# Designing a minibinder against oligoribonuclease

A loop tyrosine, with an aromatic ring to pack against and a hydroxyl for hydrogen bonding, marks this site on oligoribonuclease from Francisella tularensis subsp. tularensis. Facing it is a helical minibinder of 92 residues. Every structure and binding outcome here comes from computational prediction rather than measurement.

Target sequence: MQSADNLIWIDLEMTGLDVDSCKIIEIAAIITDKDLNIIAEAEPIAIYQPDEVLANMNEWCIKTHTETGLTQRVKDSKISTEAAEQQILEFIRKFVPYQSSPLCGNSIWQDRRFLAKYMPNIDEYCHYRMLDVTTLKLLNQYWGDGKSFEKKNTHKALDDIRESIAELKFYRQKLLSI

Starting binder: SNLSADQAFALVHALYRAFNEAVRRGEKPDPALLEAMMEAALDFIRNSDDADAFNYIMMHLSLMMSGMGVSSGDTAAIIAEFREMFRRKRNQ

The predicted pose of the binder on its target:
Amino acid sequence: MQSADNLIWIDLEMTGLDVDSCKIIEIAAIITDKDLNIIAEAEPIAIYQPDEVLANMNEWCIKTHTETGLTQRVKDSKISTEAAEQQILEFIRKFVPYQSSPLCGNSIWQDRRFLAKYMPNIDEYCHYRMLDVTTLKLLNQYWGDGKSFEKKNTHKALDDIRESIAELKFYRQKLLSI
Amino acid sequence: SNLSADQAFALVHALYRAFNEAVRRGEKPDPALLEAMMEAALDFIRNSDDADAFNYIMMHLSLMMSGMGVSSGDTAAIIAEFREMFRRKRNQ
């Protein structure tokens, strides 16, 4: 059921941070209501990339994506970037009207650039504003007790989104007492 | 051209979609798309103080310039010029 108050949460795994040379290798999405209750989760999608793209990752990315198993899932995937975009957009459309939700996540401006380049239909579907949980983390360090939310940072996209939502709830309670 | 802020913003999406469709098909995008994107950005600057929407437009302009082979240095210089124009307009 669509609602203009529902929020779109996205996490991407990429081959690196430079949007000009790097590619998306996984996308996950969660829909919450405005109170941060999870309404629905899309199955995460590993996106096929050729071996030469995967080989060009830096040492940290190679290690991280090998340890999580994502590199193998990418090699085995038959899903293109465009097909992954269409599946995630179909999911989002079930719950959120066109351009009504900001894009939500941690440091989400990085994901926004990749969406604009590689998944422009998702980018267009989101409102141009962003809800970046990292800002709340910083405010807690300056104005709160300085005790950050402990994230595991597993680099499994769906788990990372769940942690971002929990992190925002944590700061909401700490900074706004709601 | 002299589009309203809402019209300029909507045109940015349409131009960027056309650019991406050409790239996805392996075609060379029409250089007129970049010219039109810059004109849409100028129309937006004349008609809006919305910094979030402006930064969103600059992101799309930057991505289009990069995809058309504009050097990173020239892209940065062009974006800086648009940012200065927006800053000056807001300070009036």
């Amino acid at each position: 059921m669509q609602s203009a108050d529902n929020l779109i949460w996205i996490d991407l795994e990429m081959t690196g941070l430079d949007v000009d040379s790097c590619k998306i290798i996984e996308i996950a999405a969660i829909i919450t209501d405005k109170d941060l209750n999870i309404i629905a989760e899309a199955e995460p999608i590993a996106i096929y990339q050729p071996d030469e793209v995967l080989a060009n990752m830096n040492e940290w990315c190679i290690k991280t994506h090998t340890e999580t198993g994502l590199t193998q899932r990418v090699k085995d995937s038959k899903i293109s970037t465009e097909a992954a975009e269409q599946q995630i957009l179909e999911f989002i459309r079930k719950f959120v009207p066109y351009q009504s939700s900001p894009l939500c996540g941690n440091s989400i401006w990085q994901d926004r650039r990749f969406l604009a380049k590689y998944m422009p239909n998702i980018d267009e579907y989101c409102h141009y504003r962003m809800l970046d949980v990292t800002t709340l983390k910083l405010l807690n360090q300056y104005w709160g007790d300085g005790k950050s939310f402990e994230k595991k940072n597993t680099h499994k996209a769906l788990d990372d989104i769940r942690e971002s939502i929990a992190e925002l709830k944590f700061y909401r309670q700490k900074l706004l007492s709601i | 051209s002299n589009l309203s802020a809402d019209q300029a913003f909507a045109l940015v999406h349409a131009l960027y979609r056309a650019f991406n469709e050409a790239v996805r098909r392996g075609e060379k995008p029409d250089p007129a798309l970049l010219e039109a994107m810059m004109e849409a950005a100028l129309d937006f600057i004349r008609n809006s103080d919305d910094a979030d929407a402006f930064n969103y437009i600059m992101m799309h302009l930057s991505l289009m310039m990069s995809g058309m082979g504009v050097s990173s240095g020239d892209t940065a210089a062009i974006i800086a010029e648009f940012r200065e124009m927006f800053r000056r307009k807001r300070n009036q």

That tyrosine is the target's Y128, initially surrounded by binder residues F9, D50, D52, A53 and Y56. All mutations are in the binder, and each variant is built on and compared with the template, the best design so far.

## 1. H13R

Does binding rise after H13R?

Prediction: No, it stays about flat.

On binder helix 1, H13 rests against target E124. Arginine trades that contact for a hydrogen bond to target Q99, while binder M59 picks up target W109. The exchange appears even, and the template stands.

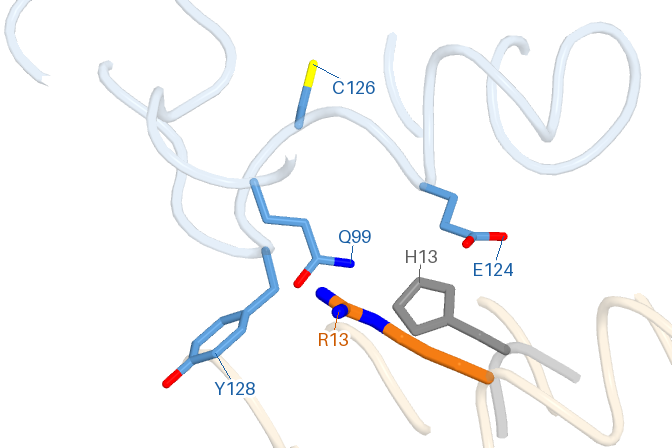
H13R with target Q99, E124, C126 and Y128, showing the old side chain in gray, the new in orange and target residues in blue. Throughout, dashed lines are the polar contacts of just the one model drawn; the description keeps to bonds found in a majority of the models.

## 2. H13K, R46E and H60Y

Does the H13K, R46E and H60Y variant lose or gain affinity?

Prediction: It loses a great deal.

In the template, H13 touches target E124, R46 has no steady partner, and H60 on helix 3 contacts target A116 and hydrogen-bonds to target D123. The variant cannot be placed reliably, so contacts cannot explain the loss or single out a mutation.

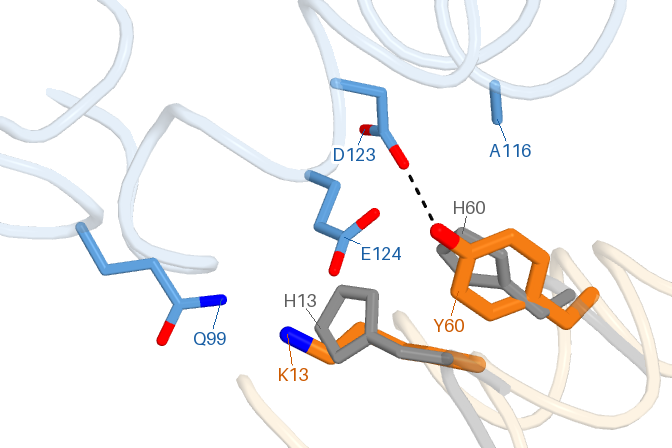
H60Y and H13K with target Q99, A116, D123 and E124.

## 3. N20S and Y56I

Do N20S and Y56I compromise recognition of the target?

Prediction: Yes, recognition suffers.

On helix 3, Y56 lies against target R112, D123 and Y128 and hydrogen-bonds to D123. Isoleucine touches target W109 and Y128 but has no hydroxyl for that bond. On helix 1, N20 rests on target P120, which serine only grazes, and binder Y16 loses its hold on target A116. Either mutation could be responsible.

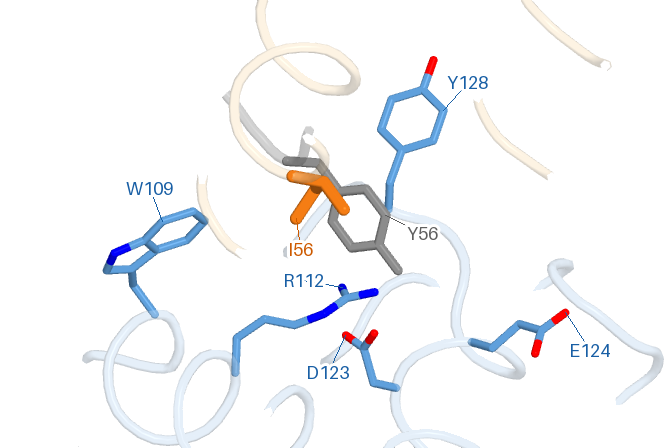
Y56I with target W109, R112, D123, E124 and Y128.

## 4. H60R and S66N

Would the H60R and S66N variant bind more weakly than the template, or more strongly?

Prediction: Probably neither; they are roughly equal.

Arginine replaces H60's hydrogen bond to target D123 with a salt bridge, but brings its positive charge near target R112, which may cancel the benefit. Farther along helix 3, asparagine gives up S66's hydrogen bond to target D20. Neither mutation is kept.

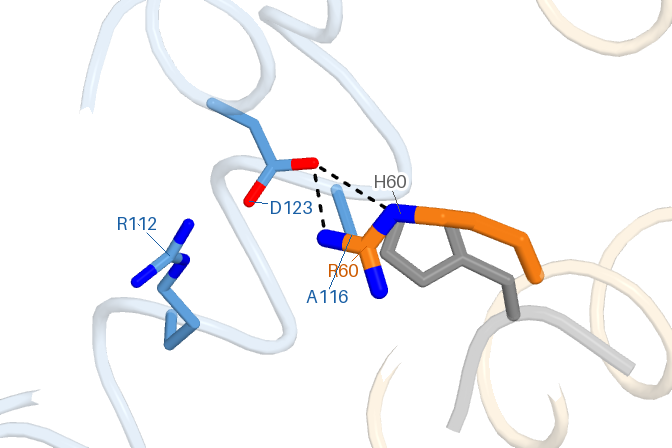
H60R with target R112, A116 and D123.

## 5. N20T

Does binding rise after N20T?

Prediction: Yes, it rises.

Like asparagine, threonine sits against target P120, but its methyl group may better suit proline's nonpolar ring. Binder H13 also gains a hydrogen bond to target Q99, and binder R24 settles against target E82. This variant becomes the template.

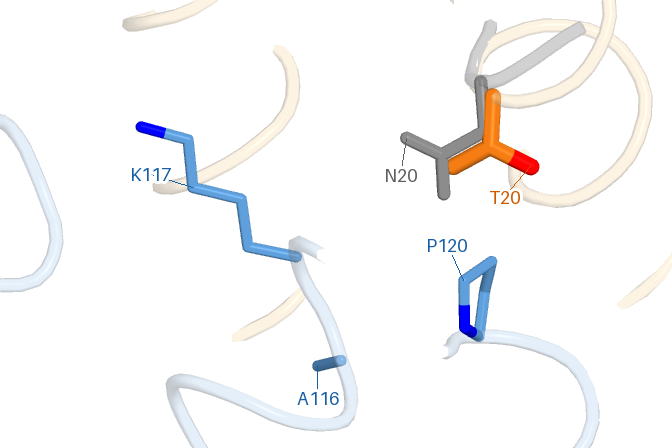
N20T with target A116, K117 and P120.

## 6. T20N, R46E and R83E

Is affinity lost or gained with T20N, R46E and R83E?

Prediction: Affinity is lost.

The restored asparagine only skims target A116, K117 and P120. Binder R24 loses its salt bridges to target E82 and E85 and its hydrogen bond to the target's Y118 backbone. Binder positions 46 and 83 have no steady contact before or after, so undoing N20T is the likeliest cause, though the charge reversals may contribute.

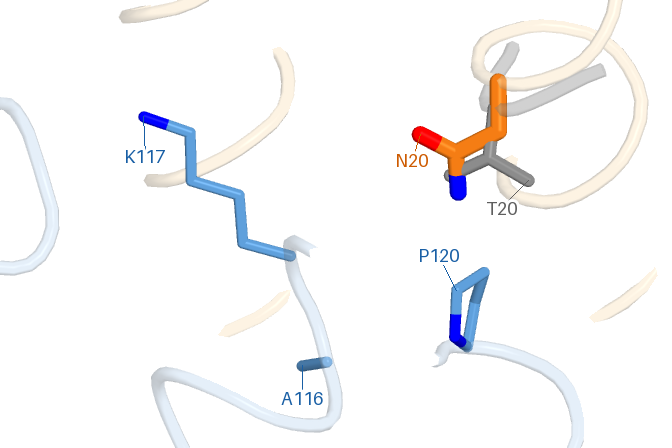
T20N with target A116, K117 and P120.

## 7. D50I

Does D50I compromise recognition?

Prediction: Yes, severely.

From a binder loop, D50 both touches and hydrogen-bonds to target Y128. Isoleucine keeps only the packing, and the binder shifts. Contacts form near the start of helix 1, but binder H13 lets go of target Q99, and binder Y16 of target A116. The aspartate's hydrogen bond may help set the binder's orientation.

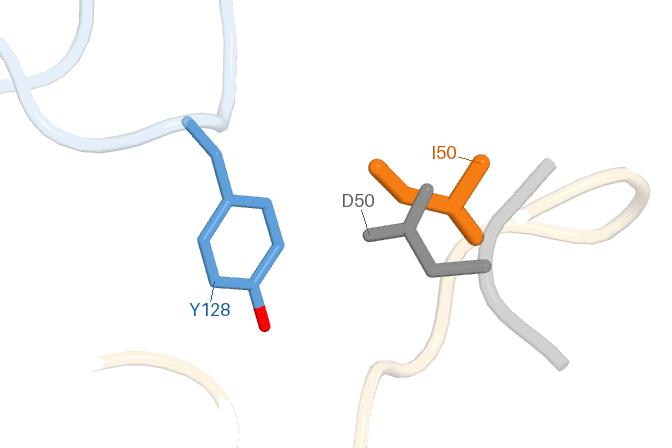
D50I with target Y128, the old binder overlaid on the new pose.

## 8. N55I and Y56V

Would N55I with Y56V make binding weaker or stronger?

Prediction: Much weaker, most likely.

No trustworthy pose emerges, so the new contacts are unknown. N55 has no stable partner in the template, whereas valine removes the ring and hydroxyl that Y56 offers to target R112, D123 and Y128. That makes Y56V the likelier cause, though it is not tested alone.

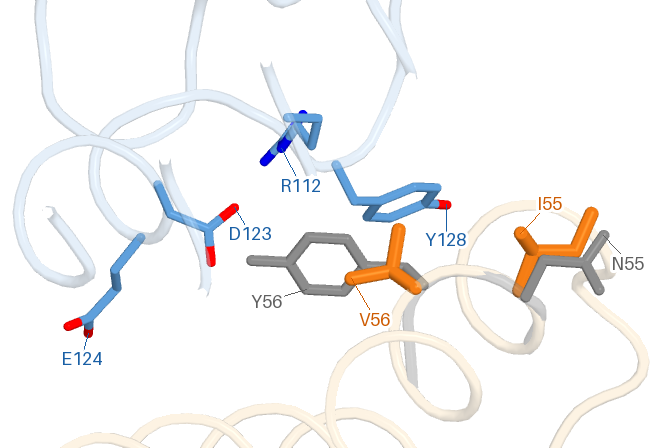
Y56V and N55I with target R112, D123, E124 and Y128.

## 9. A53M

Does binding rise after A53M?

Prediction: No, it falls.

Both alanine and methionine touch target Y128 from helix 3. With the longer side chain, however, binder D50 stops packing against that ring, and binder Y16 leaves target P120. Methionine probably crowds a space that alanine already fits.

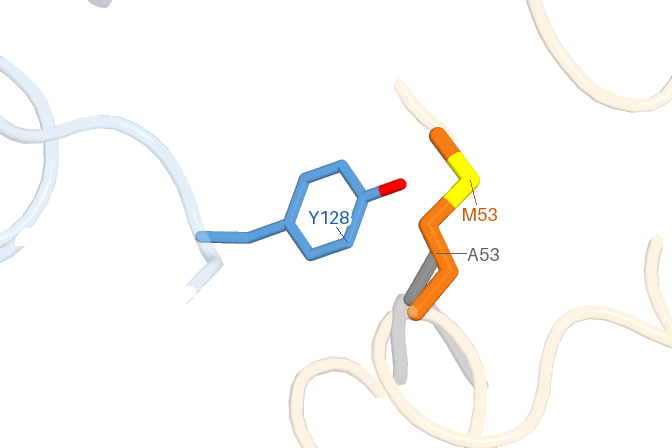
A53M with target Y128.

## 10. M59E

Does the M59E variant lose or gain affinity?

Prediction: It loses affinity by a wide margin.

On helix 3, M59 lies against target W109, R112 and R113. Glutamate exchanges this packing for a salt bridge to R113, and binder Y56 stops packing against target D123. The charge pair apparently cannot make up for the lost nonpolar contact.

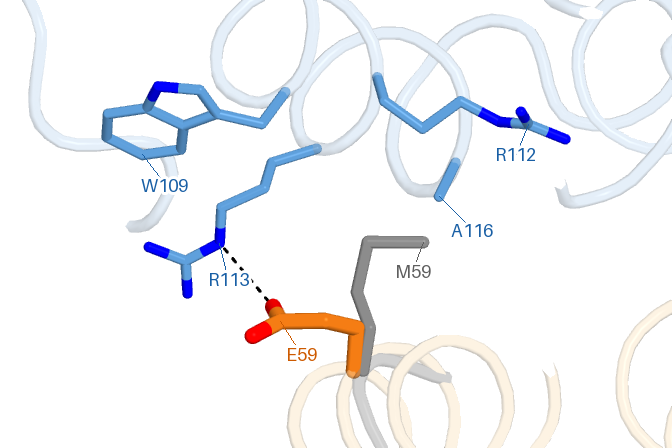
M59E with target W109, R112, R113 and A116.

## 11. D50E, D52M and Y56W

Do D50E, D52M and Y56W compromise recognition?

Prediction: Yes, it deteriorates sharply.

Binder E50 keeps the hydrogen bond to target Y128 and pairs with target R129, but no longer packs against the ring. Binder M52 retains the Y128 contact and adds R129. Tryptophan at 56 touches only Y128, abandoning target R112 and D123. That loss is a plausible cause, but the three effects cannot be separated.

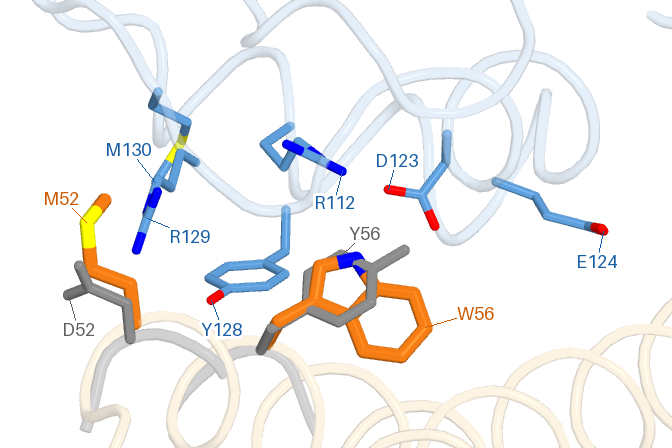
Y56W and D52M with target R112, D123, E124, Y128, R129 and M130.

## 12. F9L, M59L and S62E

Would the F9L, M59L and S62E variant bind more weakly or more strongly?

Prediction: Slightly more strongly, most likely.

On helix 1, L9 preserves phenylalanine's contact with target Y128. Binder L59 stays against target R112 and R113, swapping W109 for A116. On helix 3, E62 forms a salt bridge to target R113 where serine had no steady partner. Unlike M59E, this combination adds the charge pair while keeping the packing, which may explain the small gain. All three mutations enter the template.

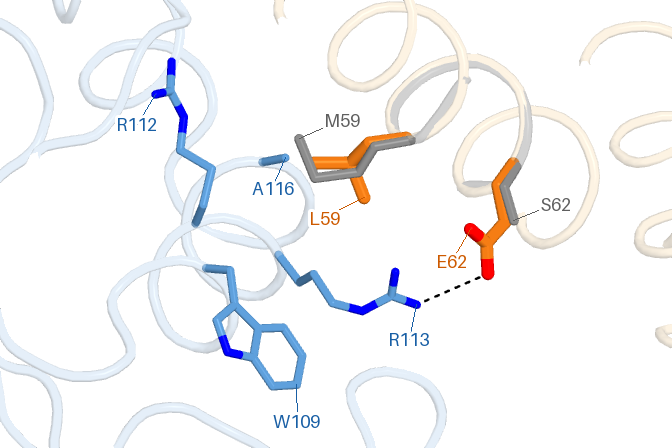
M59L and S62E with target W109, R112, R113 and A116.

## 13. H13P, F54L and H60R

Does binding rise after H13P, F54L and H60R?

Prediction: No, it falls.

Proline keeps H13's contact with target E124 but loses the hydrogen bond to target Q99, and may strain helix 1. Binder R60 again pairs with target D123 near the like-charged R112, and this time binder Y56 loses its hydrogen bond to D123 as well as its packing there. Neither side chain at 54 steadily touches the target. Since H60R is tolerated in variant 4, proline is a reasonable but unproven suspect.

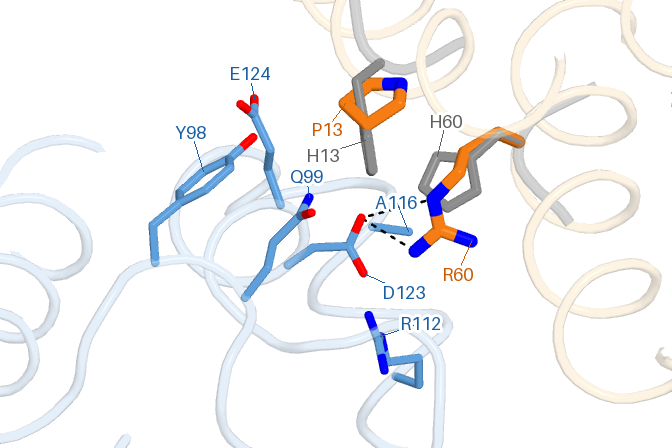
H60R and H13P with target Y98, Q99, R112, A116, D123 and E124.

## 14. S66R and S72K

Does the S66R and S72K variant lose or gain affinity?

Prediction: It gains affinity.

In the template, S66 only brushes target D20, and S72 on helix 4 has no steady contact. Arginine now forms a salt bridge to D20, and lysine to both target D18 and D20. Long, positive side chains seem to suit this acidic loop, though their separate contributions are unknown. Both are kept.

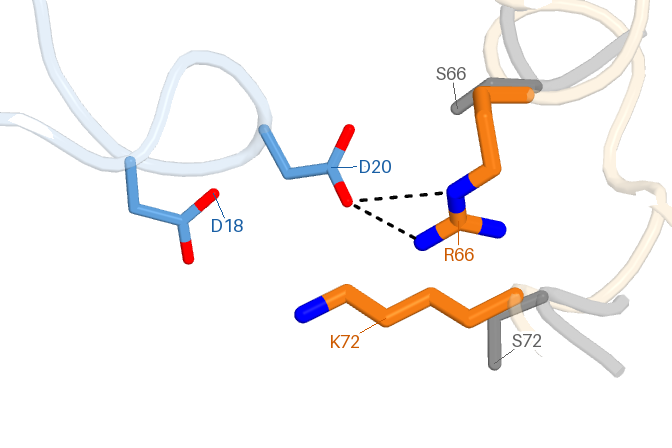
S72K and S66R with target D18 and D20.

## What this target wants

Variant 14 is the best design overall. It carries F9L, N20T, M59L, S62E, S66R and S72K, and is predicted to bind far better than the start, with a confidently modelled interface.

Final binder: SNLSADQALALVHALYRAFTEAVRRGEKPDPALLEAMMEAALDFIRNSDDADAFNYIMLHLELMMRGMGVSKGDTAAIIAEFREMFRRKRNQ

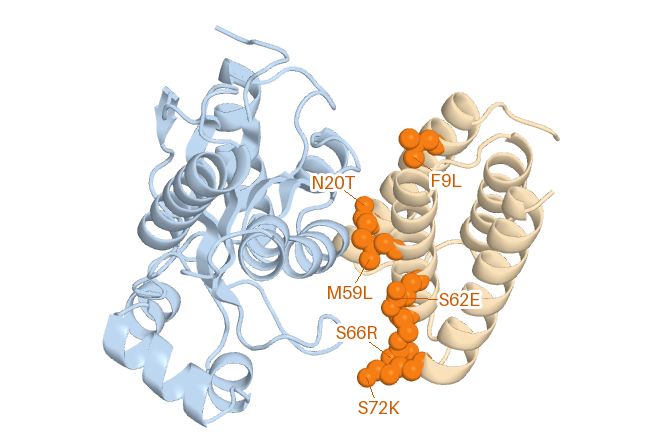
The final complex, with the target pale blue, the binder pale orange and side chains that differ from the start as orange spheres.

Around target Y128, the predictions favor a hydrogen-bonding aspartate at binder position 50, a small alanine at 53 and a tyrosine at 56 that also reaches target D123. Binder L9 and D52 complete that cluster, while H60 adds another hydrogen bond to D123.

On helix 1, they favor threonine at 20 against target P120, with binder H13, Y16, R17 and R24 making polar contacts nearby. Leucine or methionine at 59 suits target R112 and R113. The best design places complementary charges beyond that packing: glutamate at 62 for target R113, and arginine at 66 and lysine at 72 for the target's acidic loop.

The predictions argue against removing the hydrogen bond at 50, adding bulk at 53 or trading the packing at 59 for a negative charge. Every variant that replaces Y56 also fares worse, as does the one with proline in helix 1, although each carries other mutations too.